# Designing a minibinder for Thioclava heme oxygenase

Our target is heme oxygenase from Thioclava.

Target sequence: MTKIHRPAPSHAVSFRQILRHETAAAHEAGEAQFSRFFAAPEQKLGWFLAAQAEGLGVLARHAAPGALCAGLLSDLLDRLDRDLARLGRPVRPVPDMISRQGLLDPLAVDYLVLGSRLGTQVIDRKVFAETPTEAKPLYFQAPAAGALWKRHCATLDALSPADPRATRIVADATRGSHLFAQAVQAQGAGTTSDALAPALASNSIDHPRPGRIATDTDLTPKEPT

Starting binder: NNDIEEILEIVKEVLKDLFPDDGDDDPEEAEEFLNFIQYEFEDHVNSSEKLLYFLYFVFWYFI

Co-folded model of the target and the binder:
């Protein structure tokens, strides 16, 4: 697909293509929050897992009934809870993350949750390539979601861009992306290992050795790298 | 850098899982996506960190 040359209004512009274009800015707004993990996955794993728990948690609380991903989302949150407990970093509830604007369309929640899972497989294979499966975070051991994503895409492809629901799904995916980002941002300010370091000025691991976070919080098997 | 090449090979493996029907024939969607990644990566992304971010948040919404 070479949309980069000409944004031509074709008679074949799909709703999925519109949804992607309309939500792209909301996704890019989260770049700074996750760049720290991609720069140093070993040192920032605890933050990453806490961020996912908060972001997916807010999506689960706002999901209207009927999301295809509902079972997966519940499983992911359970895995994250157990991972964070193993690291000694229970995620604090964020009581004000319930939007006054109501629940999200279940197709918007599906888009956001399932849309992240294949990229998570790339991260898993890259970051944990030499980590035995049982030593990986449970979050990265969750079942592949490719089949669910394909089913979701088929449902989206059946919608006309002119359908009033299509407009609602775009709006709710955008709103859901912002809710996710806000939940992640609130945790980075107060509850992640990074937040502890800035807030305390010397994060108890005040060695000039940033990799010590994983060692300091690991109560069980050794950090993978 | 070999790190970027390694990540792109992983993307090919993940795309095979997404489009399993023929194994090695088509999917045209996967080939189009790989070409799109190469174009976007050369122009806008210059590190494995940014490629991983791109893949985590943008890749899924593109396909």

Every structure and binding outcome here is a computed prediction, and none is an experimental measurement.

## 1. Y56R/Y61W

Applied to the starting binder, our first template, Y56R/Y61W is predicted to be neutral for binding. In the binder's third helix, Tyr56 rests against target Phe38, Phe48, Thr120 and Ile123 and hydrogen-bonds to Gln52. Arginine keeps only that bond and the Ile123 contact. Meanwhile, binder Trp61 retains tyrosine's contacts with target Arg20 and His27 and adds a hydrogen bond to Tyr111. Loss and gain may cancel, and we keep the template.

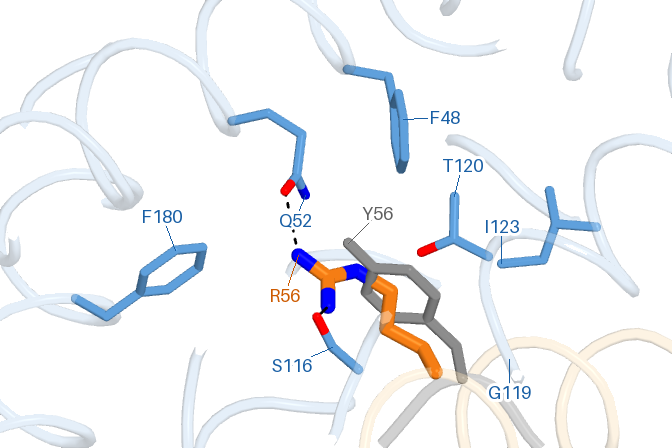
Y56R near target Phe48, Gln52 and Ile123, with the old side chain in gray, the new one in orange and target residues in blue. Each close-up shows one of several predicted models, with close polar atoms joined by dashes; the text goes by what most predictions agree on, which may be fewer bonds.

## 2. E13T/L18F

The E13T/L18F substitution is neutral with respect to predicted affinity. Both positions lie in the binder's first helix. Threonine gives up Glu13's salt bridge to target Arg125. Phe18 spreads toward target Arg117, Gln121, Ala144 and Ala145, but loses leucine's packing and backbone hydrogen bond at Lys150. The broader contact brings no net benefit in this pair, so the template stays.

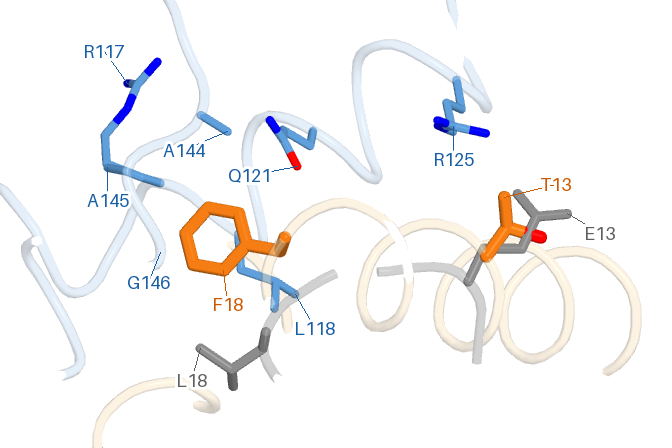
E13T/L18F beside target Leu118, Gln121, Arg125 and Gly146.

## 3. W60S/Y61Q

Predicted affinity following W60S/Y61Q turns out higher. Notice how little is lost when the third helix sheds these large rings. Binder Ser60 still hydrogen-bonds to the backbone of target Gly115 and touches Leu118 and Trp149, and its own backbone now bonds to Trp149. Binder Gln61 stays against target Arg20, leaves His27 and hydrogen-bonds to Tyr111.

Smaller polar residues may let the helix seat more closely, since binder Phe59 now reaches target Gly119 and Val122. We cannot divide the credit, and both edits enter the template.

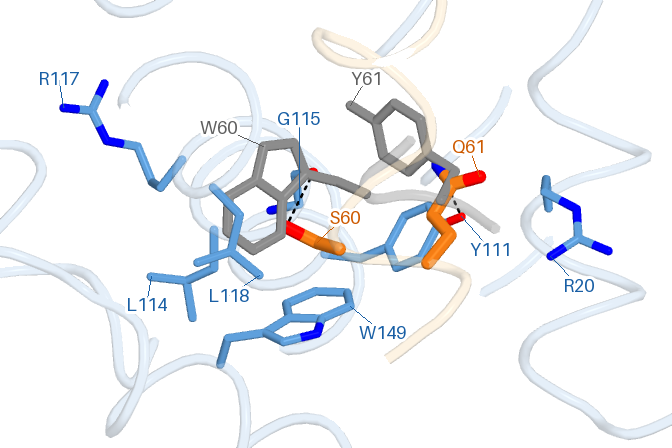
W60S/Y61Q among target Arg20, Tyr111, Gly115, Leu118 and Trp149.

## 4. K50I/F59I

K50I/F59I greatly weakens predicted affinity. In the template's third helix, Lys50 only grazes target Glu31, whereas Phe59 lies across Leu118, Gly119 and Val122. The variant cannot be placed reliably on the target, so we have no new contacts to read. A flat ring plausibly covers that patch better than a branched isoleucine, but this remains a guess. We drop both edits.

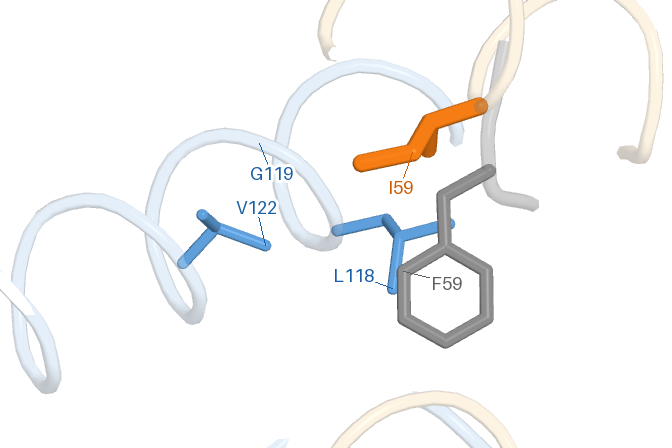
F59I beside target Leu118, Gly119 and Val122.

## 5. Y53Q/V58N

Following Y53Q/V58N, the modelled complex is much more stable. Tyr53, in the binder's third helix, lies along target His27, Gly30, Glu31, Phe34 and Phe38. Glutamine covers less surface, but keeps the Phe38 contact and the hydrogen bond to Glu31's backbone, and adds a bond to Ser35. A flexible amide may suit this partly polar surface better than a rigid ring.

Binder position 58 hardly meets the target as either valine or asparagine, so its contacts explain little, though it may still contribute. The pair becomes our template.

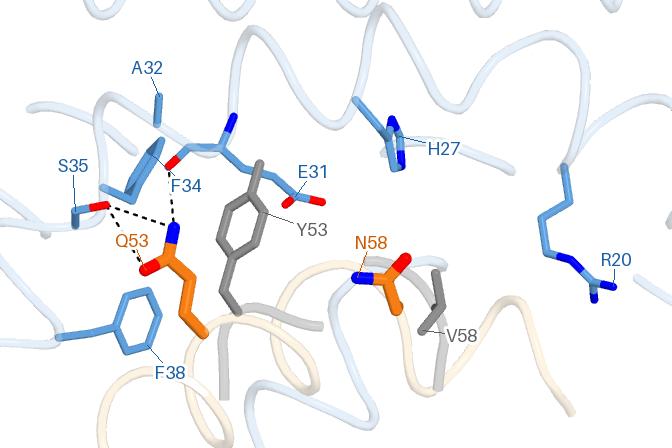
Y53Q/V58N near target His27, Glu31, Ser35 and Phe38.

## 6. I7L/S60P

With I7L/S60P, predicted binding comes out far weaker than for the template. Leu7, in the binder's first helix, touches target Lys126 just as isoleucine does. Binder Pro60, however, loses serine's hydrogen bonds to target Gly115, Leu118 and Trp149. Proline has neither a hydroxyl nor a backbone NH and tends to distort helices, making it the likelier cause. Neither edit is kept.

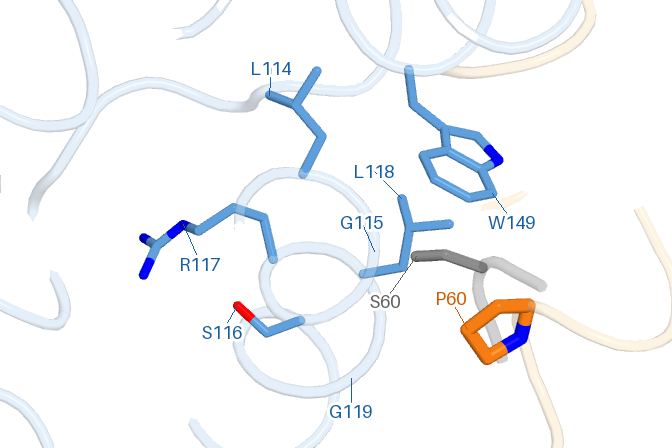
S60P beside target Gly115, Leu118 and Trp149.

## 7. L18V/F62E

Applied to the template, L18V/F62E is predicted to benefit binding. Binder Val18 trades leucine's contact with target Gly146 for Leu118 and keeps its hold on Lys150. Near the binder's C-terminus, Phe62 simply leans on target Arg20. Glutamate forms salt bridges with both Arg20 and Arg6, plus a backbone hydrogen bond to Arg6. An acid between arginines is an appealing explanation, although valine may help too. We carry both forward.

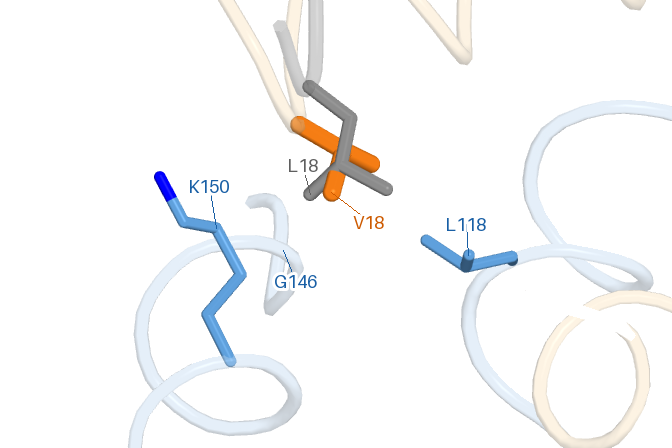
L18V beside target Leu118, Gly146 and Lys150.

## 8. H44R/L52F

The H44R/L52F substitution sharply reduces predicted affinity. Position 44, in the binder's second helix, makes no lasting target contact before or after. In the third helix, Leu52 sits between target Phe38 and Lys126, and phenylalanine additionally reaches Val122, Ile123 and Val127. Yet touching more residues need not mean fitting better. The ring may crowd the site, and binder Val18 loses its backbone bond to target Lys150. The template stands.

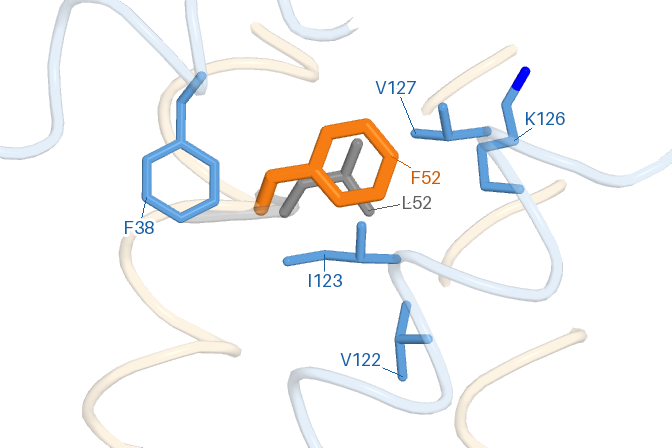
L52F among target Phe38, Val122, Ile123, Lys126 and Val127.

## 9. H44R/L55V

Predicted affinity following H44R/L55V is essentially unchanged. Binder Arg44 again stays clear of the target. In the third helix, Leu55 only brushes target Gly119 and Val122, while valine settles against Val122 and neighboring contacts shuffle. We keep the template, but learn something: H44R is tolerated here, which points to L52F as the trouble in trial 8.

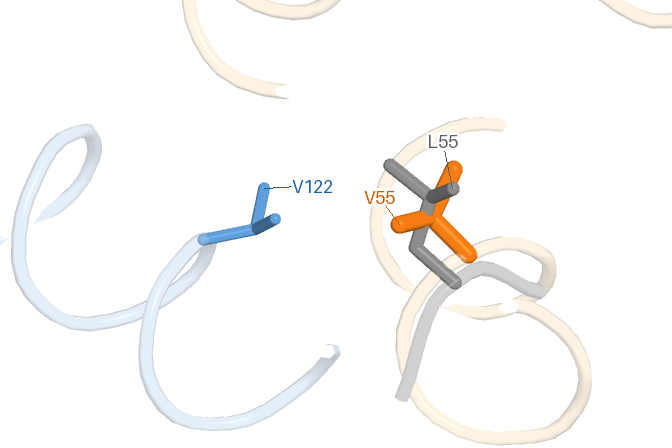
L55V beside target Val122.

## 10. Y56P/I63M

Y56P/I63M severely weakens predicted affinity. Binder Tyr56 fills a pocket lined by target Phe38, Phe48, Ser116, Thr120 and Ile123, with a hydrogen bond to Gln52. Proline retains only Ile123. At the binder's tip, methionine loosens Ile63's contact with target Leu118, and the whole binder shifts.

Recall that arginine at 56 also gives up much of the packing, yet is tolerated in trial 1. A disrupted helix or the lost Gln52 bond may therefore matter more, though Met63 could share the blame. We discard the pair.

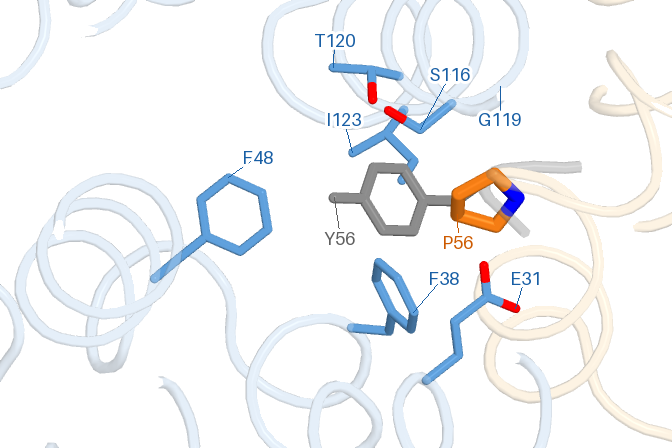
Y56P near target Phe38, Phe48, Thr120 and Ile123.

## 11. D17S/L52F

Following D17S/L52F, the modelled complex is far less stable. Serine removes the salt bridge from Asp17, in the binder's first helix, to target Arg125. Binder Phe52 adds a contact with target Val122, while binder Gln53 next door loses its bond to Ser35. L52F now accompanies a large drop with different partners, strengthening the suspicion that the ring is too bulky. The template is unchanged.

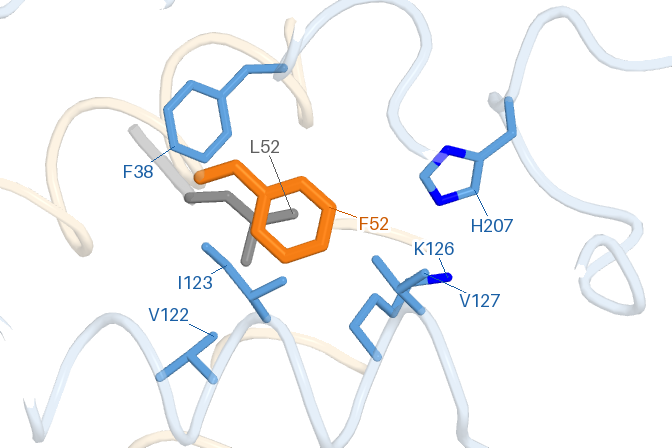
L52F near target Phe38, Val122 and Lys126.

## 12. E29D/Q53E

With E29D/Q53E, predicted binding comes out about equal to the template's. In the binder's second helix, Glu29 scarcely reaches target Arg6, whereas Asp29 makes a backbone hydrogen bond to it. Binder Glu53 keeps the Ser35 bond and Phe38 contact on the target but, lacking glutamine's amide donor, loses the bond to Glu31's backbone. Reaching Ser35 may be what counts at this position. We stay with the template.

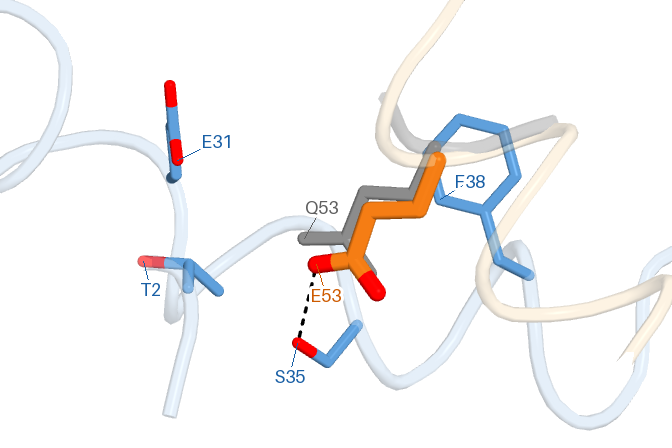
Q53E beside target Glu31, Ser35 and Phe38.

## 13. F19A/E32A

Applied to the template, F19A/E32A is predicted to be detrimental to binding. Phe19, in the loop after the binder's first helix, rests on target Lys150, and alanine can hardly reach it. In the second helix, Ala32 loses Glu32's faint contact with target Arg6. The ring probably matters more, since it can cover lysine's hydrocarbon stem. We keep neither edit.

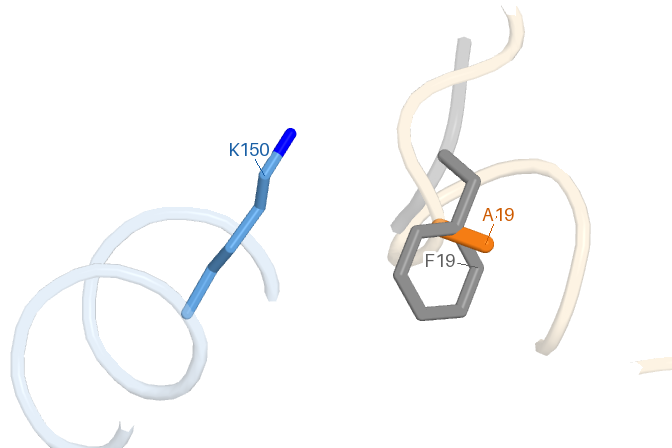
F19A beside target Lys150.

## 14. D17T/F19L

The D17T/F19L substitution reduces predicted affinity. Binder Thr17 cannot make aspartate's salt bridge to target Arg125, and binder Leu19, though hydrophobic, has no steady contact with Lys150. Every replacement tried at 17 or 19 accompanies a decline, which suggests that the acid and the ring are useful, although neither is tested alone. Both stay in the template.

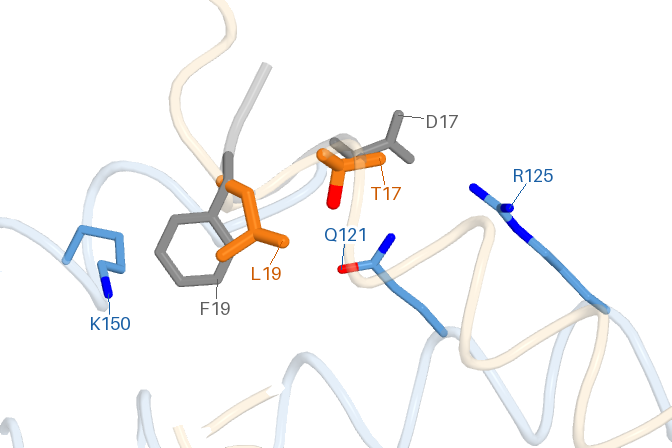
D17T/F19L near target Gln121, Arg125 and Lys150.

## 15. D3A/N58S

Predicted affinity following D3A/N58S turns out lower. Near the binder's N-terminus, alanine removes Asp3's packing and salt bridge with target Lys126. Binder Ser58 loses asparagine's marginal contact with target Glu31, and the binder moves on the target. The lost charge pair is the more obvious explanation, but Asn58 arrives with the large gain in trial 5, so we cannot dismiss it. The template remains.

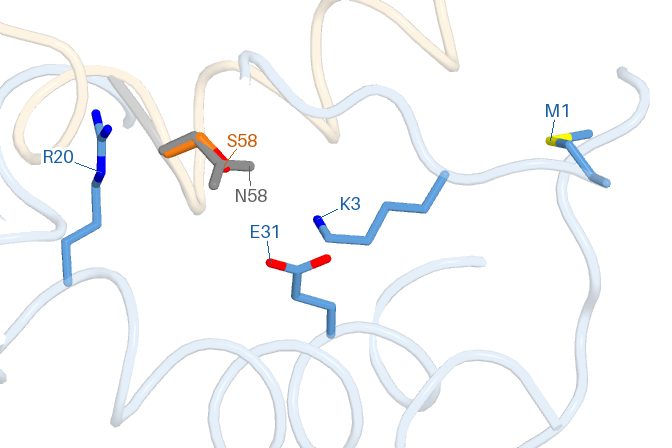
N58S near target Lys3, Arg20 and Glu31.

## 16. I7L/V18A

I7L/V18A weakens predicted affinity. Binder Leu7 again preserves the contact with target Lys126. Binder Ala18 only skims target Leu118 and loses valine's packing and backbone bond at Lys150. With valine, leucine and phenylalanine all accommodated at 18, alanine looks too small, although a cost from I7L is not excluded. We set the pair aside.

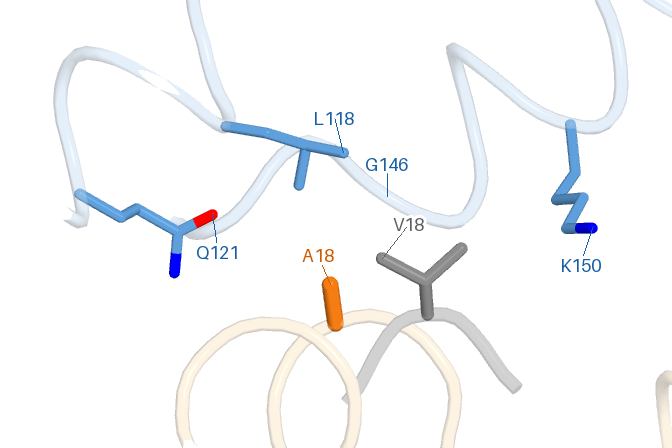
V18A near target Leu118, Gln121, Gly146 and Lys150.

## What this target wants

The best design is the template from trial 7, carrying L18V/Y53Q/V58N/W60S/Y61Q/F62E. It is predicted to bind far better than the starting binder, with a confidently modelled interface.

Final sequence: NNDIEEILEIVKEVLKDVFPDDGDDDPEEAEEFLNFIQYEFEDHVNSSEKLLQFLYFNFSQEI

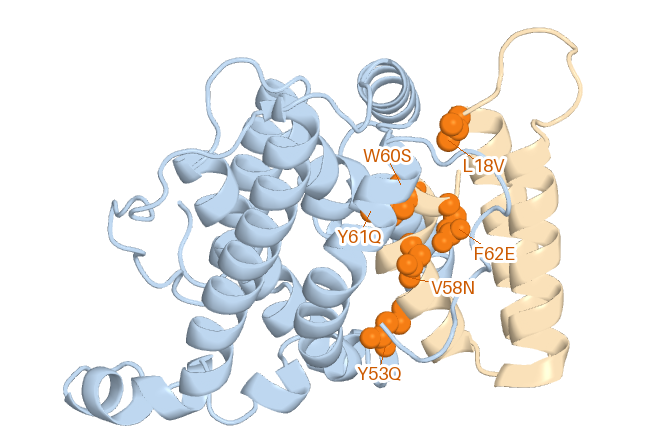
The final complex, with the target in pale blue, the binder in pale orange and side chains that differ from the start as orange spheres.

Because the edits come in pairs, our preferences at single positions are inferences. The predictions favor a third helix with a hydrophobic center: a modest leucine at 52 against target Phe38, a hydrogen-bonding residue such as tyrosine at 56 reaching target Gln52, and phenylalanine at 59 over target Leu118, Gly119 and Val122.

Around that center, they favor polar side chains over large rings. Binder position 53 suits glutamine or glutamate facing target Ser35, while Ser60 and Gln61 suit the surface around target Gly115. Binder Asn58 is worth retaining, though its role is unclear.

At the edges, the predictions favor binder acids facing the target's positive charges: Asp3 with Lys126, Asp17 with Arg125, and Glu62 with Arg6 and Arg20. Near target Leu118 and Lys150, they favor a hydrophobic residue larger than alanine at binder position 18 and a ring at 19.

They argue against proline at 56 or 60, extra bulk at 52, and trimming away the side chains that reach the target's lysines.